Tuning a nanobody against a carboxymuconolactone decarboxylase-like protein

The target is a carboxymuconolactone decarboxylase-like domain-containing protein from Eubacteriales.

Target sequence: MNNSDIKKKMKDSIGYVPPGVMVAQQLGEDFQDIIGMYNDHIWSEGVMPLKYRYLIALATAIFDNNEARAKLEMNKAIKYGANREEIIEVIKQQVWMKGAPTLVQVAPLIQFMNHKFNESNI

Starting nanobody, numbered sequentially along the chain: QVQLQESGGGLVQAGGSLRLSCAASRSILSINDMNWYRQPPGMQRELVATIMSGGMTYYADSVKGRFTISRDRARNTVYLQMNSLKPEDTGVYYCNADNSFFGSDEEYDYWGQGTQVTVSS

Modelled complex:
């Protein structure tokens, strides 16, 4: 691949690539492969169905007050079959664990949940 | 912006095979999970298969052993090989890409327009 081809491929990739992936690319190709293998090991099928594993991941993201990660994990849980009632149950558990002020912190997650279920009519 | 284009749908007799393709307009297969959903007539859209960013696969119970998801990173294309087709497999098949654990964009997934698969008895 010549220098011109490399520059074009990078320009196309950079215009699309999320920030986290850009950082991983800077850390080396072999490290990027390891991270992919790690991800696949954790999220491959196992004893606990993916739905519940992503609901656990959602719970940890809410506890960390990490809104962006919580939305990602909720989207994954829905992908693998989580319904509205199951997500609400997880949110209630986090309110119990962290205290009532958590209700304010989860408001954007409720809006995201409503959008996802209205969008797909599920 | 990412565009997904499905192809390969059609009419087939029960027991037959079809191969669906999903071409992505940009190089996204290393940073997204790629999925096939289907929507049977009068029913809700359901997940059929996933190929994860690192290459591992997931299948709905109803298609395990009959369907195979695969990808060609160089061509930015994902495939769904459907064997031993049943009338119950009839529906519109959608290609979908959702963010892997690295995603933090406003867009959480991308959808194709769908391709019809009809399995006659």
């Amino acid at each position: 691949m010549n220098n011109s081809d490399i520059k074009k491929k990078m320009k196309d990739s950079i215009g699309y690539v999320p920030p986290g992936v850009m950082v991983a690319q800077q850390l080396g190709e072999d490290f990027q492969d390891i991270i992919g293998m790690y991800n696949d090991h954790i999220w491959s099928e196992g004893v606990m169905p993916l739905k519940y594993r992503y609901l656990i991941a959602l719970a940890t993201a809410i506890f960390d007050n990490n809104e962006a990660r919580a939305k990602l994990e909720m989207n994954k849980a829905i992908k693998y079959g989580a319904n509205r009632e199951e997500i609400i149950e997880v949110i209630k558990q986090q309110v119990w664990m962290k205290g009532a002020p958590t209700l304010v912190q989860v408001a954007p997650l409720i809006q995201f949940m409503n959008h996802k279920f209205n969008e797909s009519n599920i | 912006q990412v565009q997904l284009q499905e192809s390969g749908g059609g009419l087939v007799q029960a027991g037959g095979s079809l191969r669906l393709s999903c071409a992505a307009s940009r190089s996204i297969l290393s940073i997204n999970d790629m999925n096939w959903y289907r929507q049977p007539p009068g029913m809700q859209r359901e997940l059929v298969a996933t190929i994860m960013s690192g290459g591992m696969t997931y299948y709905a119970d109803s298609v395990k052993g009959r369907f195979t998801i695969s990808r060609d990173r160089a061509r930015n294309t994902v495939y769904l090989q459907m064997n031993s087709l049943k009338p119950e497999d009839t529906g519109v098949y959608y290609c979908n890409a959702d963010n892997s654990f690295f995603g933090s964009d406003e867009e959480y997934d991308y959808w194709g327009q769908g391709t019809q698969v009809t399995v006659s008895s």

Every structure and every effect on binding here is a computational prediction, not a measurement.

1. Q: Would a variant with Met52→Arg and Asn99→Thr lose grip on the target?

A: No, its grip is predicted to tighten. In CDR2, Met52 rests against target Trp43, whereas Arg52 hydrogen-bonds to that residue's backbone and to target Tyr80. In CDR3, Thr99 keeps the backbone bond to target Lys76 and adds contact with Leu72. Arginine's long, polar reach may help, but the pose shifts and neither mutation is tested alone. Both carry forward into the reference, the best design so far.

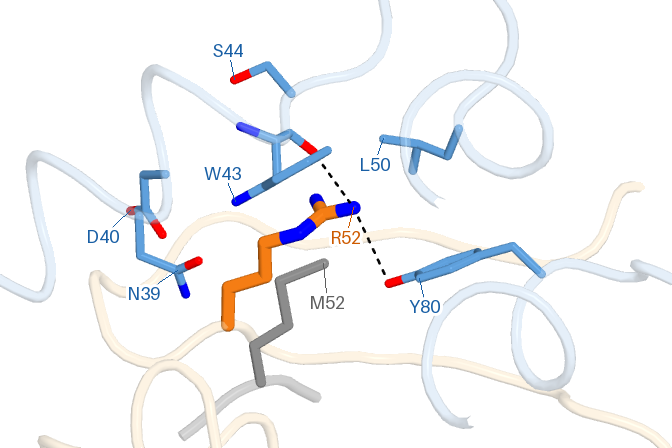
Met52→Arg, with the old side chain gray, the new one orange, and target residues including Trp43 and Tyr80 blue. Each close-up shows one of several predicted models, with close polar atoms joined by dashes; the text goes by what most predictions agree on, which may be fewer bonds.

2. Q: Is the effect of Phe101→Ser and Phe102→Gln on affinity positive, negative or null?

A: Strongly negative, as modelled. Binder Phe101 lies against target Ile35, while Ser101 meets Gly20 and Val21 instead. Binder Phe102 only grazes the target, and Gln102 settles on target Ala68. These polar replacements probably bury less greasy surface than the two CDR3 rings.

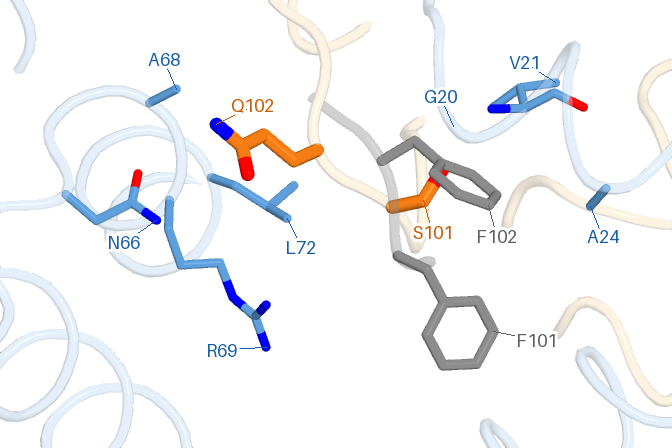
Phe101→Ser and Phe102→Gln near target Gly20, Val21 and Ala68.

3. Q: Is the variant with Gly55→Pro and Asp98→Thr going to bind worse?

A: Yes, it is predicted to bind far worse. The reference's Gly55 backbone bonds to target Asp40, and its Asp98 forms salt bridges with target Lys76 and Lys79. Proline restricts the backbone and threonine removes the charge. Either could be responsible, but the variant cannot be placed reliably enough to read its contacts.

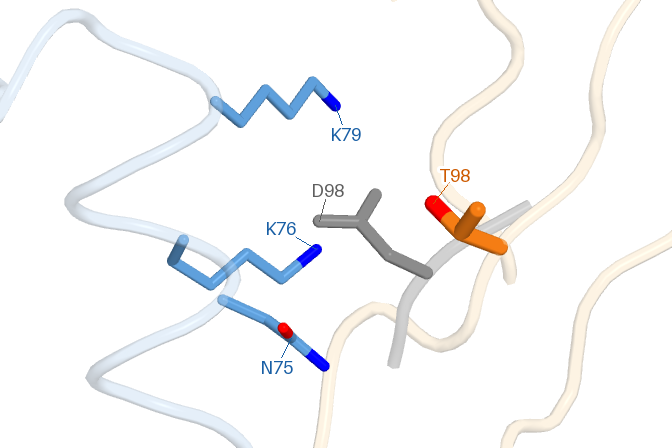
Asp98→Thr near target Asn75, Lys76 and Lys79.

4. Q: What do Gly103→Phe and Asp105→Glu do to complex formation?

A: Complex formation is predicted to be favoured. Binder Gly103 hardly reaches target Leu72, whereas Phe103 covers Ala68, Arg69 and Leu72, and the neighbouring binder Phe102 gains target Phe31. Glu105 gives up the salt bridge that Asp105 makes with target Lys7. The added packing plausibly outweighs that loss, though the two effects are not separated. Both mutations join the reference.

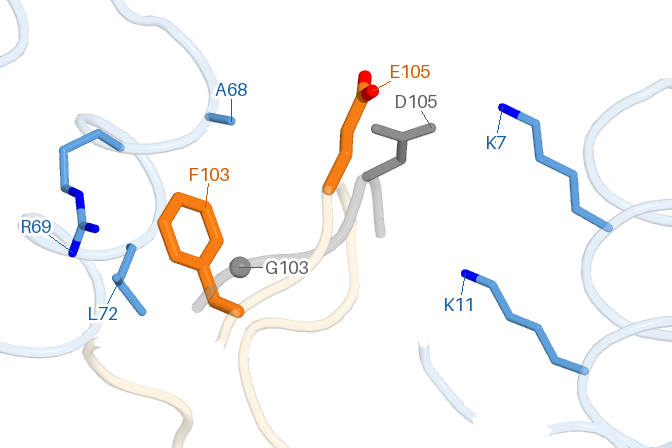
Gly103→Phe and Asp105→Glu with target Lys7, Ala68, Arg69 and Leu72.

5. Q: Would Phe101→Arg and Tyr108→Asp make a stronger or weaker binder?

A: A much weaker one, by prediction. Arg101 leaves target Ile35 for Trp43 and a salt bridge with Glu73. Binder Tyr108 lies across target Lys71, Leu72 and Phe112, while Asp108 finds no lasting partner. The new contacts apparently cannot repay the loss of two packed rings.

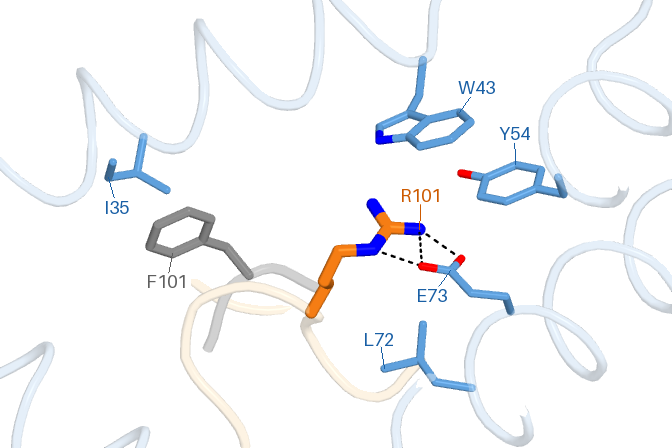
Phe101→Arg among target Ile35, Trp43 and Glu73.

6. Q: Would Ser100→Trp and Tyr108→Ile be a gain or a loss for binding?

A: A predicted loss. Binder Ser100 only skims the surface, while Trp100 spreads over target Ile35, Gly36 and Asn39. Ile108 keeps target Lys71 and Leu72 but trades Phe112 for Asn75. Binder Phe102 also leaves target Ala24 and Phe31, so the mutations may rearrange a loop that already fits.

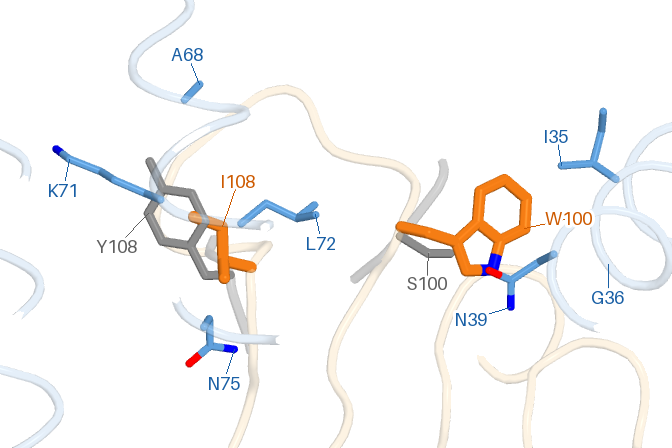
Ser100→Trp and Tyr108→Ile with target Ile35, Asn39, Lys71 and Leu72.

7. Q: Would Ser100→Thr and Phe102→Tyr loosen the nanobody's grip?

A: Yes, its grip is expected to loosen. Thr100 picks up target Asn39, but Tyr102 sits on target Ala68, away from the Ala24, Phe31 and Ile35 patch that phenylalanine occupies. That nonpolar patch may be a poor home for an extra hydroxyl.

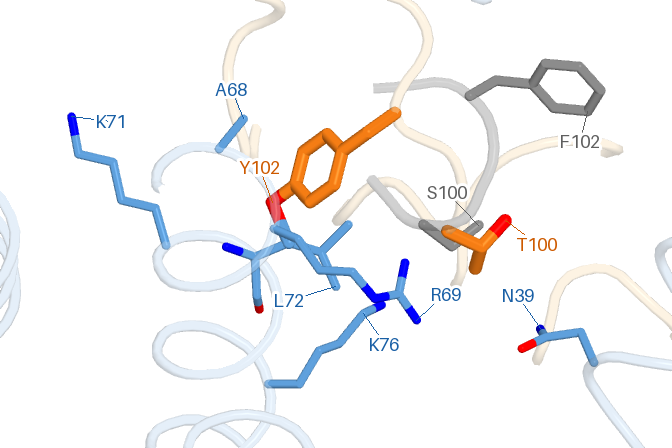
Ser100→Thr and Phe102→Tyr near target Asn39 and Ala68, with the old binder laid onto the new pose.

8. Q: Do Arg52→Tyr and Tyr58→Met have a positive, negative or null effect on affinity?

A: The computed effect is strongly negative. Tyr52 touches target Asp40, Trp43 and Ser44 but lacks arginine's hydrogen bonds to target Tyr54 and Tyr80. Met58 retains contact with target Glu45 and Tyr80. The missing bonds are a likely cost, although distant contacts disappear too.

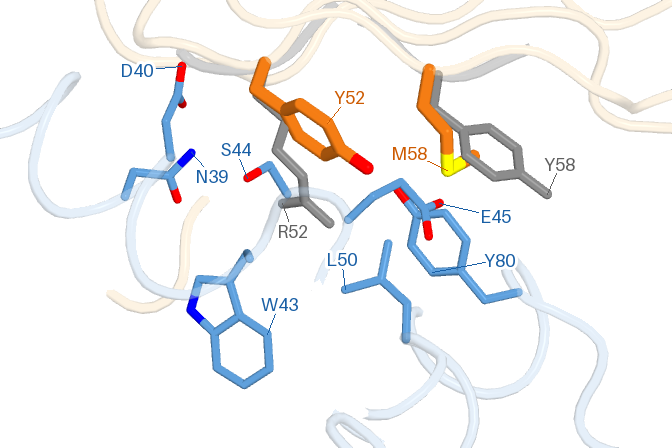
Arg52→Tyr and Tyr58→Met beside target Trp43, Glu45 and Tyr80.

9. Q: Will a variant with Ile31→Leu and Arg52→Tyr bind worse?

A: Yes, far worse in the prediction. In CDR1, Leu31 keeps target Ala24 and Gln32 but loses Val21. Tyr52 rests on target Ser44, again without the bonds to Tyr54 and Tyr80. This strengthens the case for arginine without isolating it.

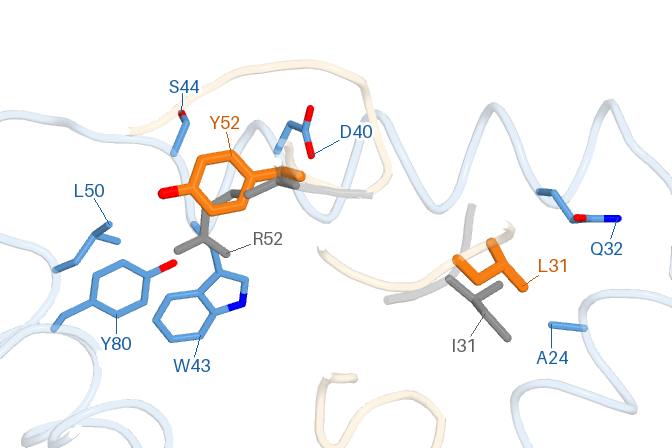
Ile31→Leu and Arg52→Tyr with target Ala24, Gln32, Ser44 and Tyr80.

10. Q: How should Tyr58→Thr and Asp98→Trp affect complex formation?

A: It is predicted to be heavily disfavoured. The mutations remove a ring that meets target Glu45 and Tyr80, and an acid that pairs with target Lys76 and Lys79. No dependable pose emerges, just as with the earlier variant lacking binder Asp98, which suggests that this charge anchors the nanobody.

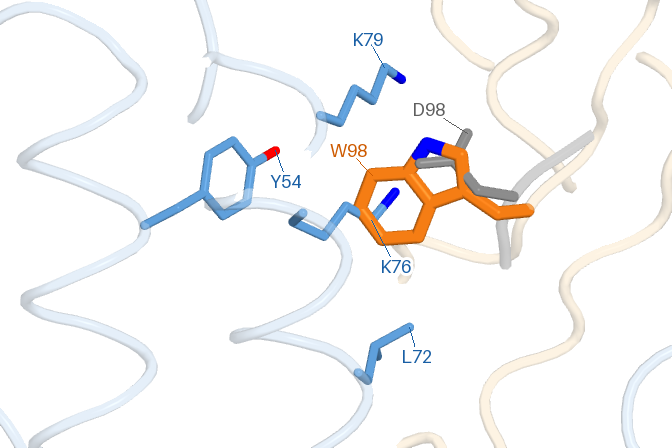
Asp98→Trp near target Lys76 and Lys79, with the variant laid onto the earlier design's pose.

11. Q: With Tyr58→Ile and Phe101→Tyr, would you call the binder stronger or weaker?

A: Weaker, as modelled. Ile58 holds target Glu45 but loses Tyr80, and Tyr101 moves from target Ile35 to Arg69 and Leu72. As at binder position 102, a hydroxyl may steer the ring off nonpolar surface, though the whole pose shifts and blurs the cause.

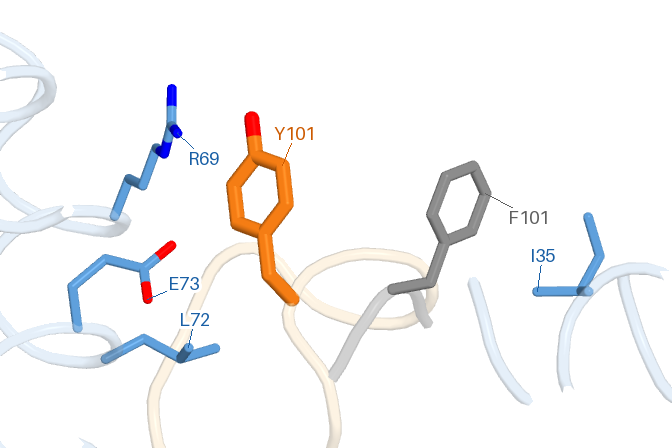
Phe101→Tyr with target Ile35, Arg69 and Leu72.

12. Q: Are Phe102→Gly and Phe103→Ile a gain or a loss for binding?

A: A large predicted loss. Binder Phe102 covers target Ala24, Phe31 and Ile35, and Phe103 covers target Ala68, Arg69 and Leu72. Their replacements merely brush Leu72 and Ala68, respectively, probably because they are too small to fill the space.

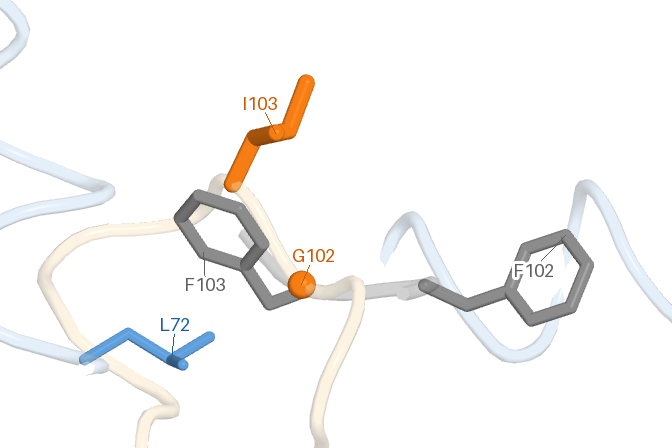
Phe102→Gly and Phe103→Ile near target Leu72, with the old binder laid onto the new pose.

13. Q: Would a variant with Ser30→Asn and Tyr110→His lose grip?

A: Yes, its modelled grip loosens sharply. Asn30 loses serine's hydrogen bond to target Gln32, and His110 loses tyrosine's faint contact with target Pro18. These local changes hardly explain so large a drop, but the binder's N-terminus and Arg26 also shed contacts with the target's Tyr16–Pro18 loop.

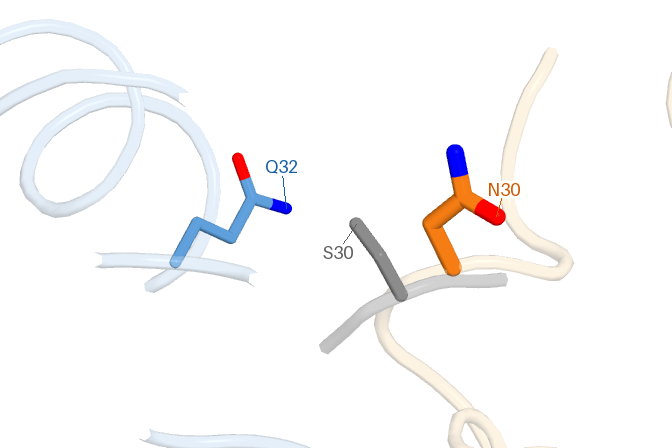
Ser30→Asn beside target Gln32.

14. Q: Is the effect of Arg26→Met and Gly54→Ile on affinity positive, negative or null?

A: Very negative, by prediction. Binder Arg26 bonds to the target's Tyr16 backbone and leans on Val17, while Met26 touches target Ser13 instead. Ile54 presses against target Gly36, Met37 and Asp40 but lacks glycine's backbone bond to Asp40. Nonpolar contact seems a poor substitute for these hydrogen bonds.

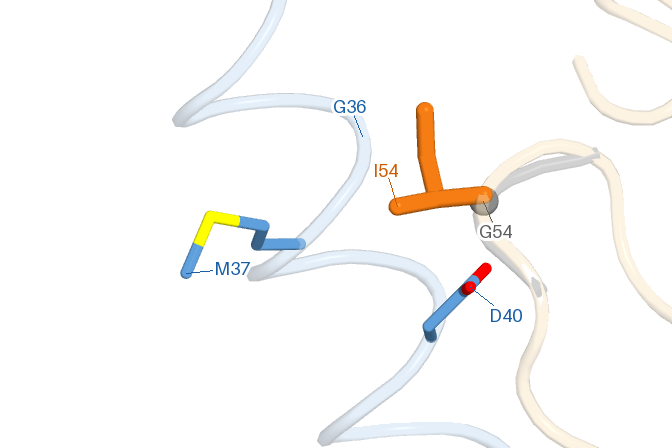
Gly54→Ile near target Gly36, Met37 and Asp40, with the old binder laid onto the new pose.

15. Q: Is the variant with Gly54→Ser and Phe102→Leu going to bind worse?

A: Yes, it is expected to bind much worse. Ser54 still hydrogen-bonds to target Asp40, but Leu102 only grazes target Ile35 and misses Ala24 and Phe31. The pose shifts, and contacts with target Tyr16 and Pro18 are lost. Being hydrophobic may not be enough at binder position 102, though losing glycine's flexibility could also contribute.

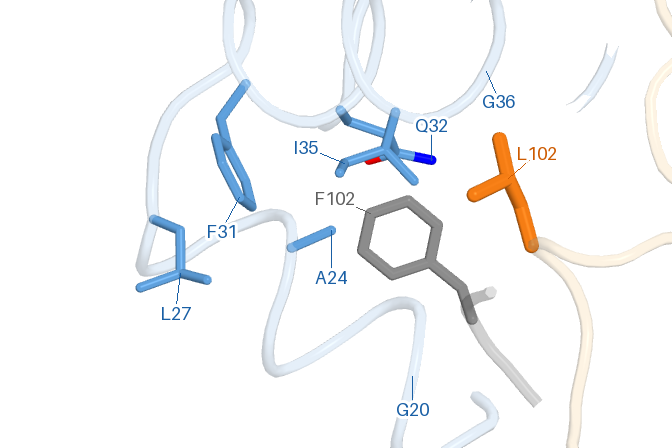
Phe102→Leu among target Ala24, Phe31 and Ile35.

The best design is variant 4, which carries Met52→Arg, Asn99→Thr, Gly103→Phe and Asp105→Glu. It is predicted to bind far better than the starting nanobody, with a confidently modelled interface.

Final sequence: QVQLQESGGGLVQAGGSLRLSCAASRSILSINDMNWYRQPPGMQRELVATIRSGGMTYYADSVKGRFTISRDRARNTVYLQMNSLKPEDTGVYYCNADTSFFFSEEEYDYWGQGTQVTVSS

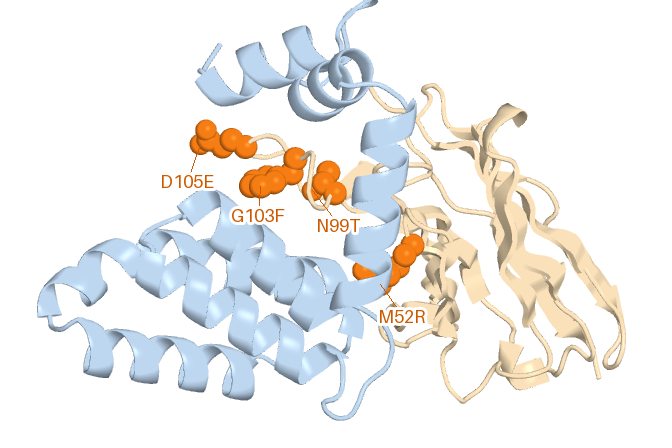
The final complex, with the target pale blue, the binder pale orange and the side chains that differ from the start as orange spheres.

So what does this target want? Because the mutations come in pairs, each preference is an inference. The predictions favour aromatic CDR3 side chains: Phe101 and Phe102 on the target's Ala24, Phe31 and Ile35 patch, and Phe103 and Tyr108 around target Leu72. They also favour an acid at binder position 98, facing target Lys76 and Lys79.

In CDR2, the preferred arrangement has Arg52 donating hydrogen bonds to target Tyr54 and Tyr80, glycines at 54 and 55 offering their backbone to target Asp40, and Tyr58 against target Glu45 and Tyr80. In CDR1, polar Arg26 and Ser30 bond to target Tyr16 and Gln32, while Ile31 adds nonpolar contact.

The predictions argue against shrinking the CDR3 rings or making them more polar, neutralising binder Asp98, and adding bulk at binder positions 54 or 100. New contacts that displace this core packing do not appear to pay their way.